Researcher: The target is an HTH merR-type domain-containing protein from Bilophila, possibly just one domain of it: MNARTYRGYTLSEAQSELQVWKAAKRYAAVGKSYTVGTRSLTRYDLGEINREIAFFSDIVDTLGGASRGPVRVQGVVIR

The starting nanobody, numbered sequentially along the chain, is: QVQLVESGGGLVQAGGSLRLSCAASESISDFINMGWFRQAPGPEREFVATIVLVFGFTYYRNSVKGRFTISRDNAKNTVYLQMNNMKPEDTAVYYCAASLSLRTSRAEYYDYWGQGTQVTVSS

All structures and binding effects here are computed, and would take experiments to confirm.

Would the binder be predicted to bind better or worse after Y109T, in CDR3?

Modeller: Neither, it should be similar. The binder's Tyr109 packs and hydrogen-bonds against target Tyr9, while the shorter threonine makes no lasting contact. That pairing seems dispensable, and the starting design remains our reference.

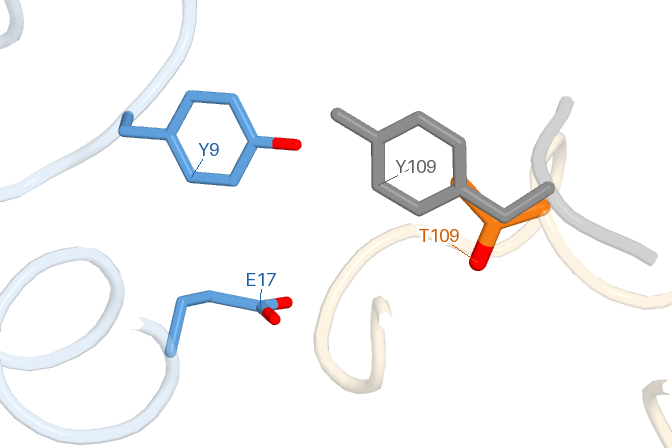
Y109T near target Tyr9 and Glu17, with the old side chain gray, the new one orange and target residues blue. These views use one predicted model apiece and draw its polar contacts as dashes; only those that persist from model to model count as bonds in the text.

Researcher: What's your verdict on I32V in CDR1 with L102D in CDR3: a help, a hindrance or neither?

Modeller: A predicted hindrance, so neither is kept. In the reference, Ile32 rests on target Ser40, and Leu102 sits among target Val20, Trp21, Leu41 and Tyr44. The variant has no reliable pose. I suspect the cost of putting a charge in that hydrophobic pocket, but the pair doesn't separate the two effects.

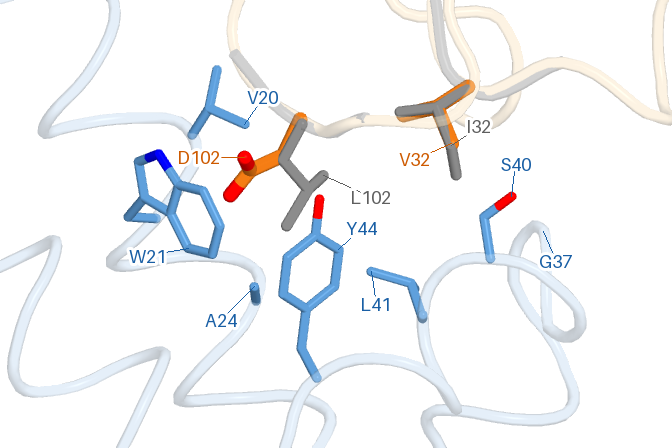
L102D and I32V, overlaid on the reference pose, near target Val20, Trp21, Ser40, Leu41 and Tyr44.

Researcher: What's the likely effect of S101A, in CDR3?

Modeller: Likely no real change in predicted binding. Serine and alanine both just graze target Tyr44, so the hydroxyl seems to add little. A few contacts shift elsewhere, and the reference stands.

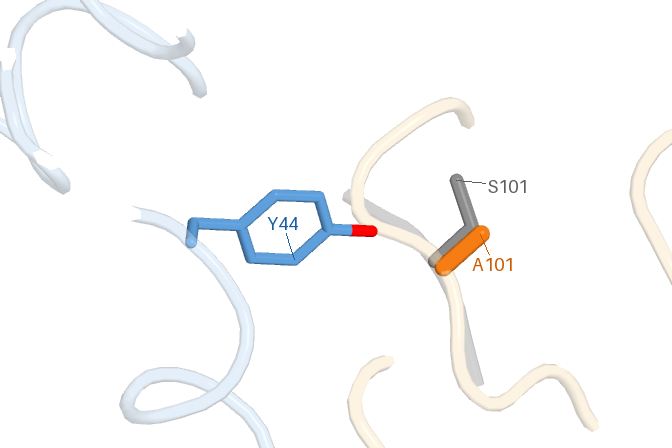
S101A beside target Tyr44.

Researcher: Which way is Y109H predicted to shift affinity?

Modeller: Neither way; expected affinity is about the same. Histidine offers a ring and hydrogen-bonding groups, yet like threonine it fails to hold on to target Tyr9. Again the loss is tolerated, and Tyr109 stays.

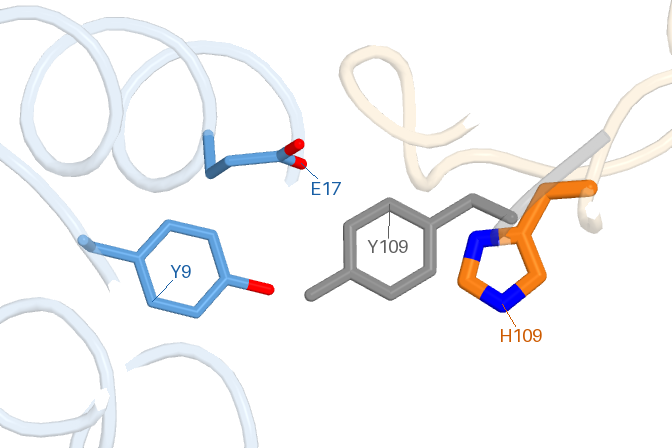
Y109H near target Tyr9 and Glu17.

Researcher: Should binding be better or worse with Y59S in CDR2 plus L100I in CDR3?

Modeller: It should be similar, so the reference is unchanged. Tyr59 lies across Ser16, Gln19 and Val20 on a target helix, whereas serine only hydrogen-bonds to Ser16. Ile100 loses the backbone hydrogen bond that Leu100 makes to target Ser40. The binder's Val52 and Phe57 now pack against target Val20, which may compensate.

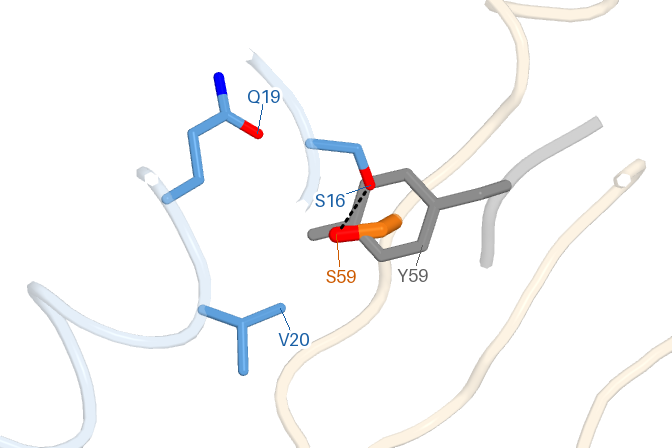
Y59S beside target Ser16, Gln19 and Val20.

Researcher: Do V54Y in CDR2 and L100P in CDR3 help or hinder?

Modeller: They are predicted to hinder, and both are dropped. Val54 normally touches target Val36, and Leu100's backbone bonds to target Ser40, but this variant can't be placed with confidence. Tyrosine may be too bulky, or proline, which is rigid and lacks a backbone NH, may distort CDR3. Either could be responsible.

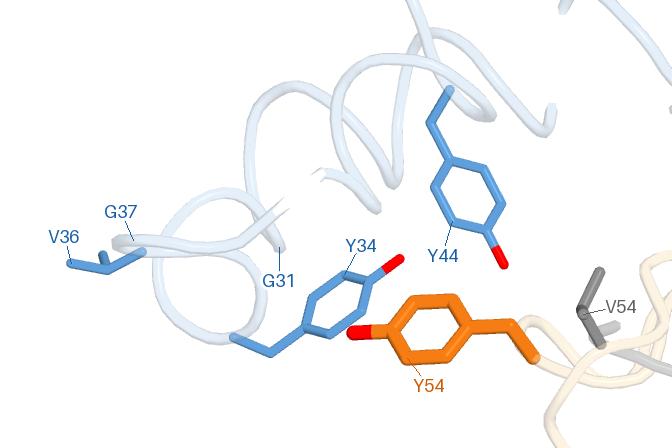
V54Y near target Tyr34, Val36, Gly37 and Tyr44.

Researcher: What's the likely effect of Y59D?

Modeller: Probably no real change in modelled binding. Like serine, aspartate trades the ring's packing for a hydrogen bond to target Ser16, while the binder's Val52 and Phe57 meet target Val20. This position evidently accepts small polar residues, even a charged one, but with no gain the reference keeps Tyr59.

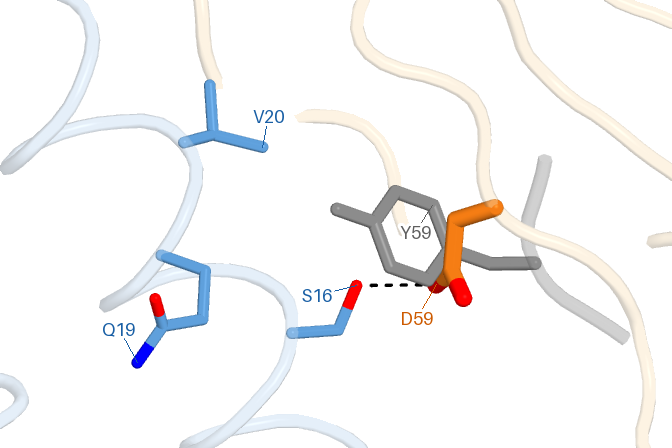
Y59D beside target Ser16, Gln19 and Val20.

Researcher: In which direction do you expect L102E to move affinity?

Modeller: Downward; predicted affinity drops, and no convincing pose emerges. This time position 102 changes alone. Leucine fits against target Val20, Trp21, Leu41 and Tyr44, where a carboxylate would presumably have to shed its water with no positive partner in return. Leu102 stays.

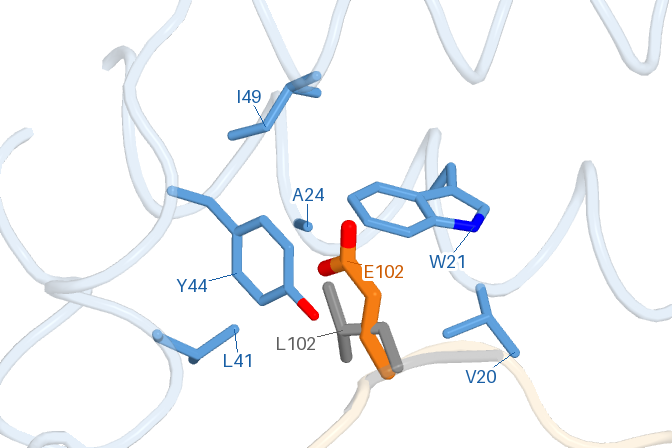
L102E, overlaid on the reference pose, among target Val20, Trp21, Leu41 and Tyr44.

Researcher: Would you expect better or worse binding after R106W, in CDR3?

Modeller: Much better, by prediction. Arg106 hydrogen-bonds to the backbone of target Gly8 and leans on Tyr9. Tryptophan gives up that bond and packs against both loop residues. Glycine has no side chain in the way, so a broad, flat ring plausibly covers this surface better than a flexible, charged chain. Elsewhere, the binder's Leu102 gains a backbone hydrogen bond to target Tyr44. This variant becomes the reference.

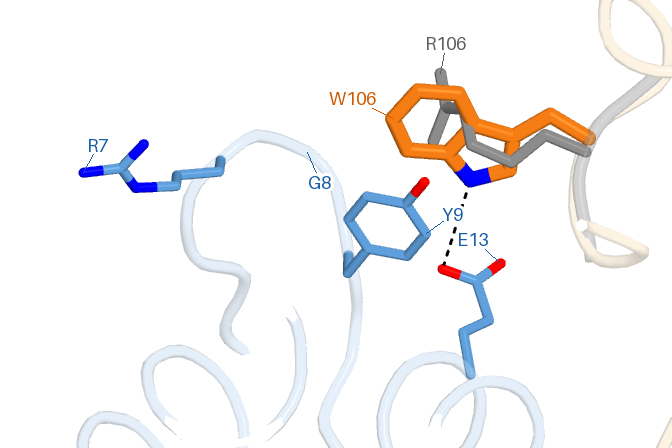
R106W beside target Arg7, Gly8, Tyr9 and Glu13.

Researcher: And your verdict on V54R together with T104Y, in CDR3?

Modeller: A large predicted hindrance, and neither is carried forward. In the reference, Val54 only brushes target Leu41, and Thr104 makes a backbone hydrogen bond to target Glu17. Both replacements are much bigger, and one adds a charge near a hydrophobic residue. Without a trustworthy pose, I can't say which does the damage.

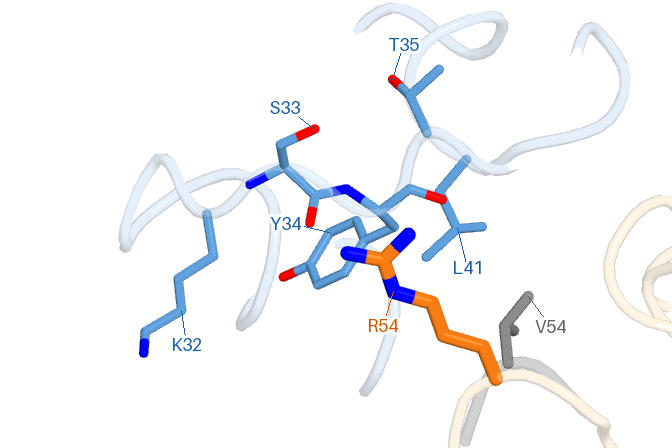
V54R, overlaid on the reference pose, near target Lys32, Tyr34, Thr35 and Leu41.

Researcher: What is R103I, in CDR3, likely to do?

Modeller: It likely weakens binding in the model. Arg103 packs against target Trp21 and Phe56 and forms a salt bridge with Glu52. Isoleucine keeps that packing and touches target Glu17, but cannot make the salt bridge. The binder's Ser105 also loses some of its hold on target Glu13 and Glu17. Arginine stays; it seems suited to a site with both aromatic rings and an acid.

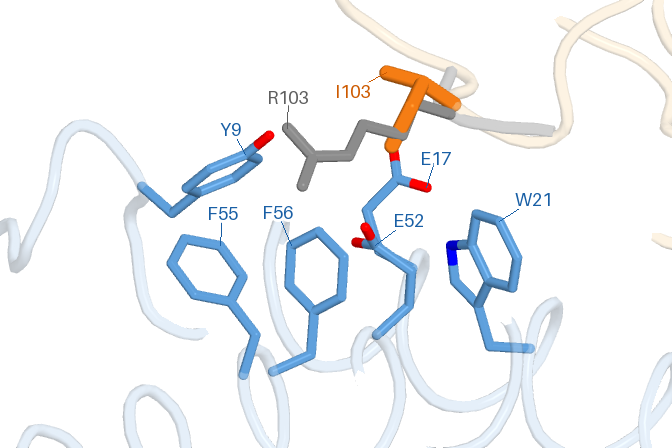
R103I among target Glu17, Trp21, Glu52, Phe55 and Phe56.

Researcher: Which way does T104F shift predicted affinity?

Modeller: Upward, by a lot. Phenylalanine preserves threonine's backbone hydrogen bond to target Glu17 and adds packing on Ser16, Glu17 and Val20. The binder's Arg103 also reaches target Phe55, though Phe57 lets go of target Gln19 and Val20. The ring probably pays off by covering helix surface that threonine leaves open. Bulk here is therefore unlikely to explain the V54R and T104Y result by itself, although tyrosine's hydroxyl could matter. T104F joins R106W in the reference.

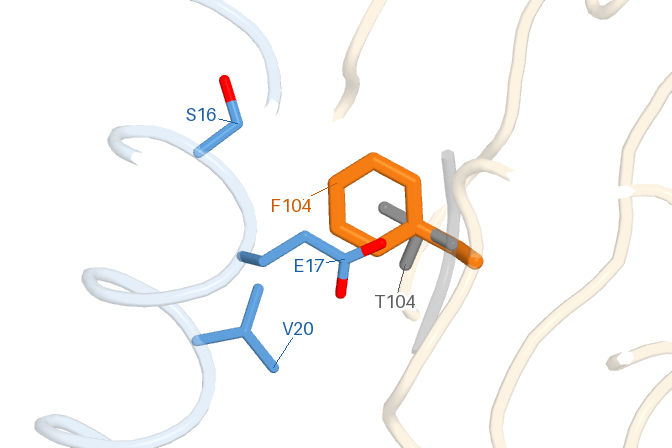
T104F against target Ser16, Glu17 and Val20.

Researcher: Is binding expected to be better or worse with S105Y and Y109M, both in CDR3?

Modeller: Worse, apparently, in the prediction, so the reference holds. Ser105 hydrogen-bonds to target Glu17 through both backbone and side chain. Tyrosine loses those bonds and lies against target Glu13 and Ser16, while the binder's Phe104 slips off target Val20. Met109 loses the hydrogen bond to target Tyr9. Since earlier substitutions at 109 are tolerated, S105Y is the likelier cause, though it isn't tested alone.

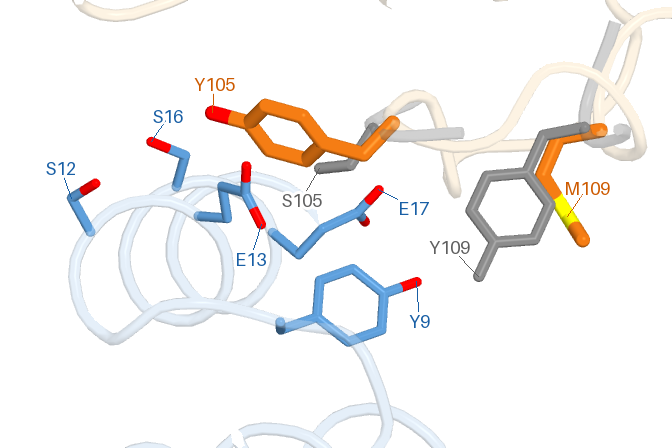
S105Y and Y109M near target Tyr9, Glu13, Ser16 and Glu17.

Researcher: How do you judge S29Y in CDR1 with F57L in CDR2: help, hindrance or neither?

Modeller: A predicted help, and both enter the reference. Ser29 scarcely reaches target Gly37, whereas Tyr29 packs on target Val36 and forms a backbone-to-backbone hydrogen bond with Gly37. Nearby, the binder's Asp30 gains a salt bridge to target Arg39 and a backbone hydrogen bond to Ser40, and Ile32 meets target Leu41. Leu57 has only faint contacts where Phe57 packs on target Ala23. A better-seated CDR1 is the plausible explanation, but the credit belongs to the pair.

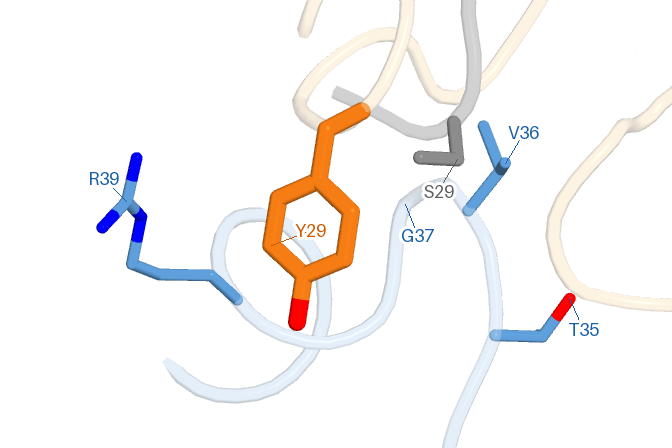
S29Y beside target Thr35, Val36, Gly37 and Arg39.

Researcher: What's the likely effect of R103N with F104H?

Modeller: Likely a large loss in predicted binding, with no dependable pose, so both are discarded. Asparagine is too short and neutral to replace Arg103's salt bridge to target Glu52 or, probably, its reach across Trp21, Phe55 and Phe56. Histidine is smaller and more polar than Phe104, and may cover target Val20 less well. Their separate shares are unknown.

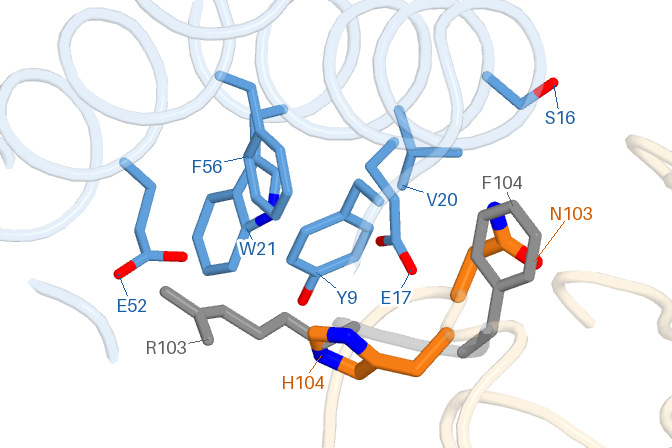
R103N and F104H, overlaid on the reference pose, near target Glu17, Val20, Trp21, Glu52 and Phe56.

Researcher: In which direction should L102A move affinity?

Modeller: Sharply downward, the model suggests. Alanine still touches target Trp21 but loses Val20, Leu41 and Tyr44, along with the backbone hydrogen bond to Tyr44. Being nonpolar seems insufficient if the pocket is left mostly empty. The reference keeps leucine.

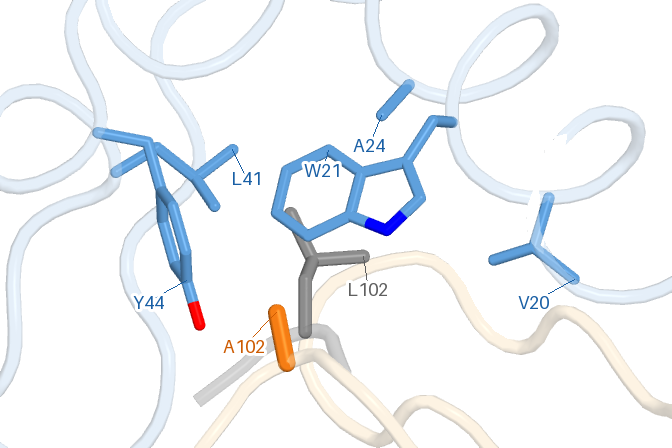
L102A among target Val20, Trp21, Ala24, Leu41 and Tyr44.

Researcher: Would predicted binding be better or worse after L102F?

Modeller: Much worse, according to the prediction. Phenylalanine keeps all of leucine's partners and even adds target Ala24, so its own contacts don't explain the drop. However, the binder's Asp30 loses its bond to target Ser40, and Ile32 comes away from target Ser40 and Leu41. The larger ring may crowd the pocket and unseat CDR1. Leu102 stays.

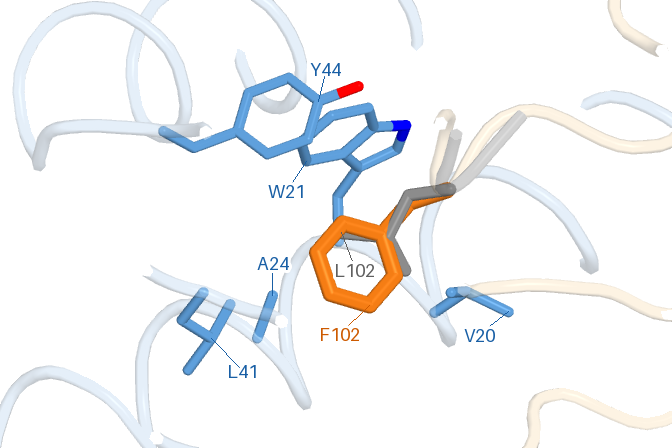
L102F among target Val20, Trp21, Ala24, Leu41 and Tyr44.

Researcher: Which design comes out best overall?

Modeller: The one carrying S29Y, F57L, T104F and R106W. It is predicted to bind far better than the start, with a confidently modelled interface.

Its sequence is: QVQLVESGGGLVQAGGSLRLSCAASESIYDFINMGWFRQAPGPEREFVATIVLVFGLTYYRNSVKGRFTISRDNAKNTVYLQMNNMKPEDTAVYYCAASLSLRFSWAEYYDYWGQGTQVTVSS

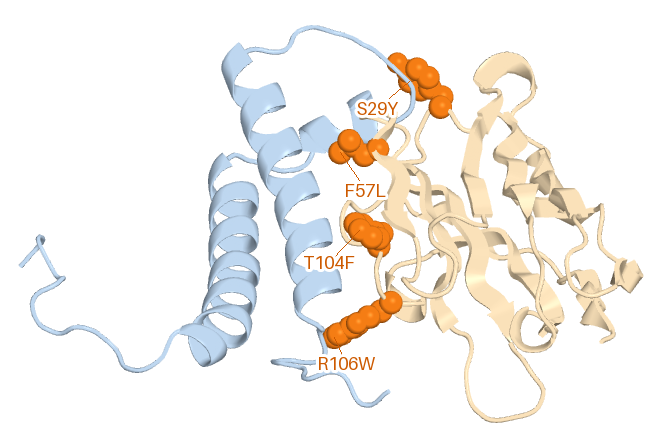
The whole final complex, with the target pale blue, the binder pale orange and side chains that differ from the start as orange spheres.

Researcher: So what does this target want from a binder?

Modeller: The predictions favor an interface built around CDR3. Binder position 102 needs a medium-sized hydrophobic side chain, with leucine the best tried, for the pocket of target Val20, Trp21, Leu41 and Tyr44. Arginine at 103 serves both target Glu52 and the neighbouring aromatic rings. The clearest gains come from phenylalanine at 104, on the helix around target Glu17 and Val20, and tryptophan at 106, on target Gly8 and Tyr9. Between them, a small serine at 105 appears useful for bonding to target Glu17.

CDR1 supports this, with Tyr29, Asp30 and Ile32 along the target stretch from Val36 to Leu41. In CDR2, Phe55 covers target Ala23, Ala24, Tyr27 and Leu41, though it is never varied. Binder positions 59, 101 and 109 tolerate the changes tried singly.

The predictions argue against an acidic, tiny or bulkier residue at 102, and against giving up the salt bridge at 103. Large residues at 54 or 105 and proline at 100 are also suspect, though each is seen only alongside another substitution.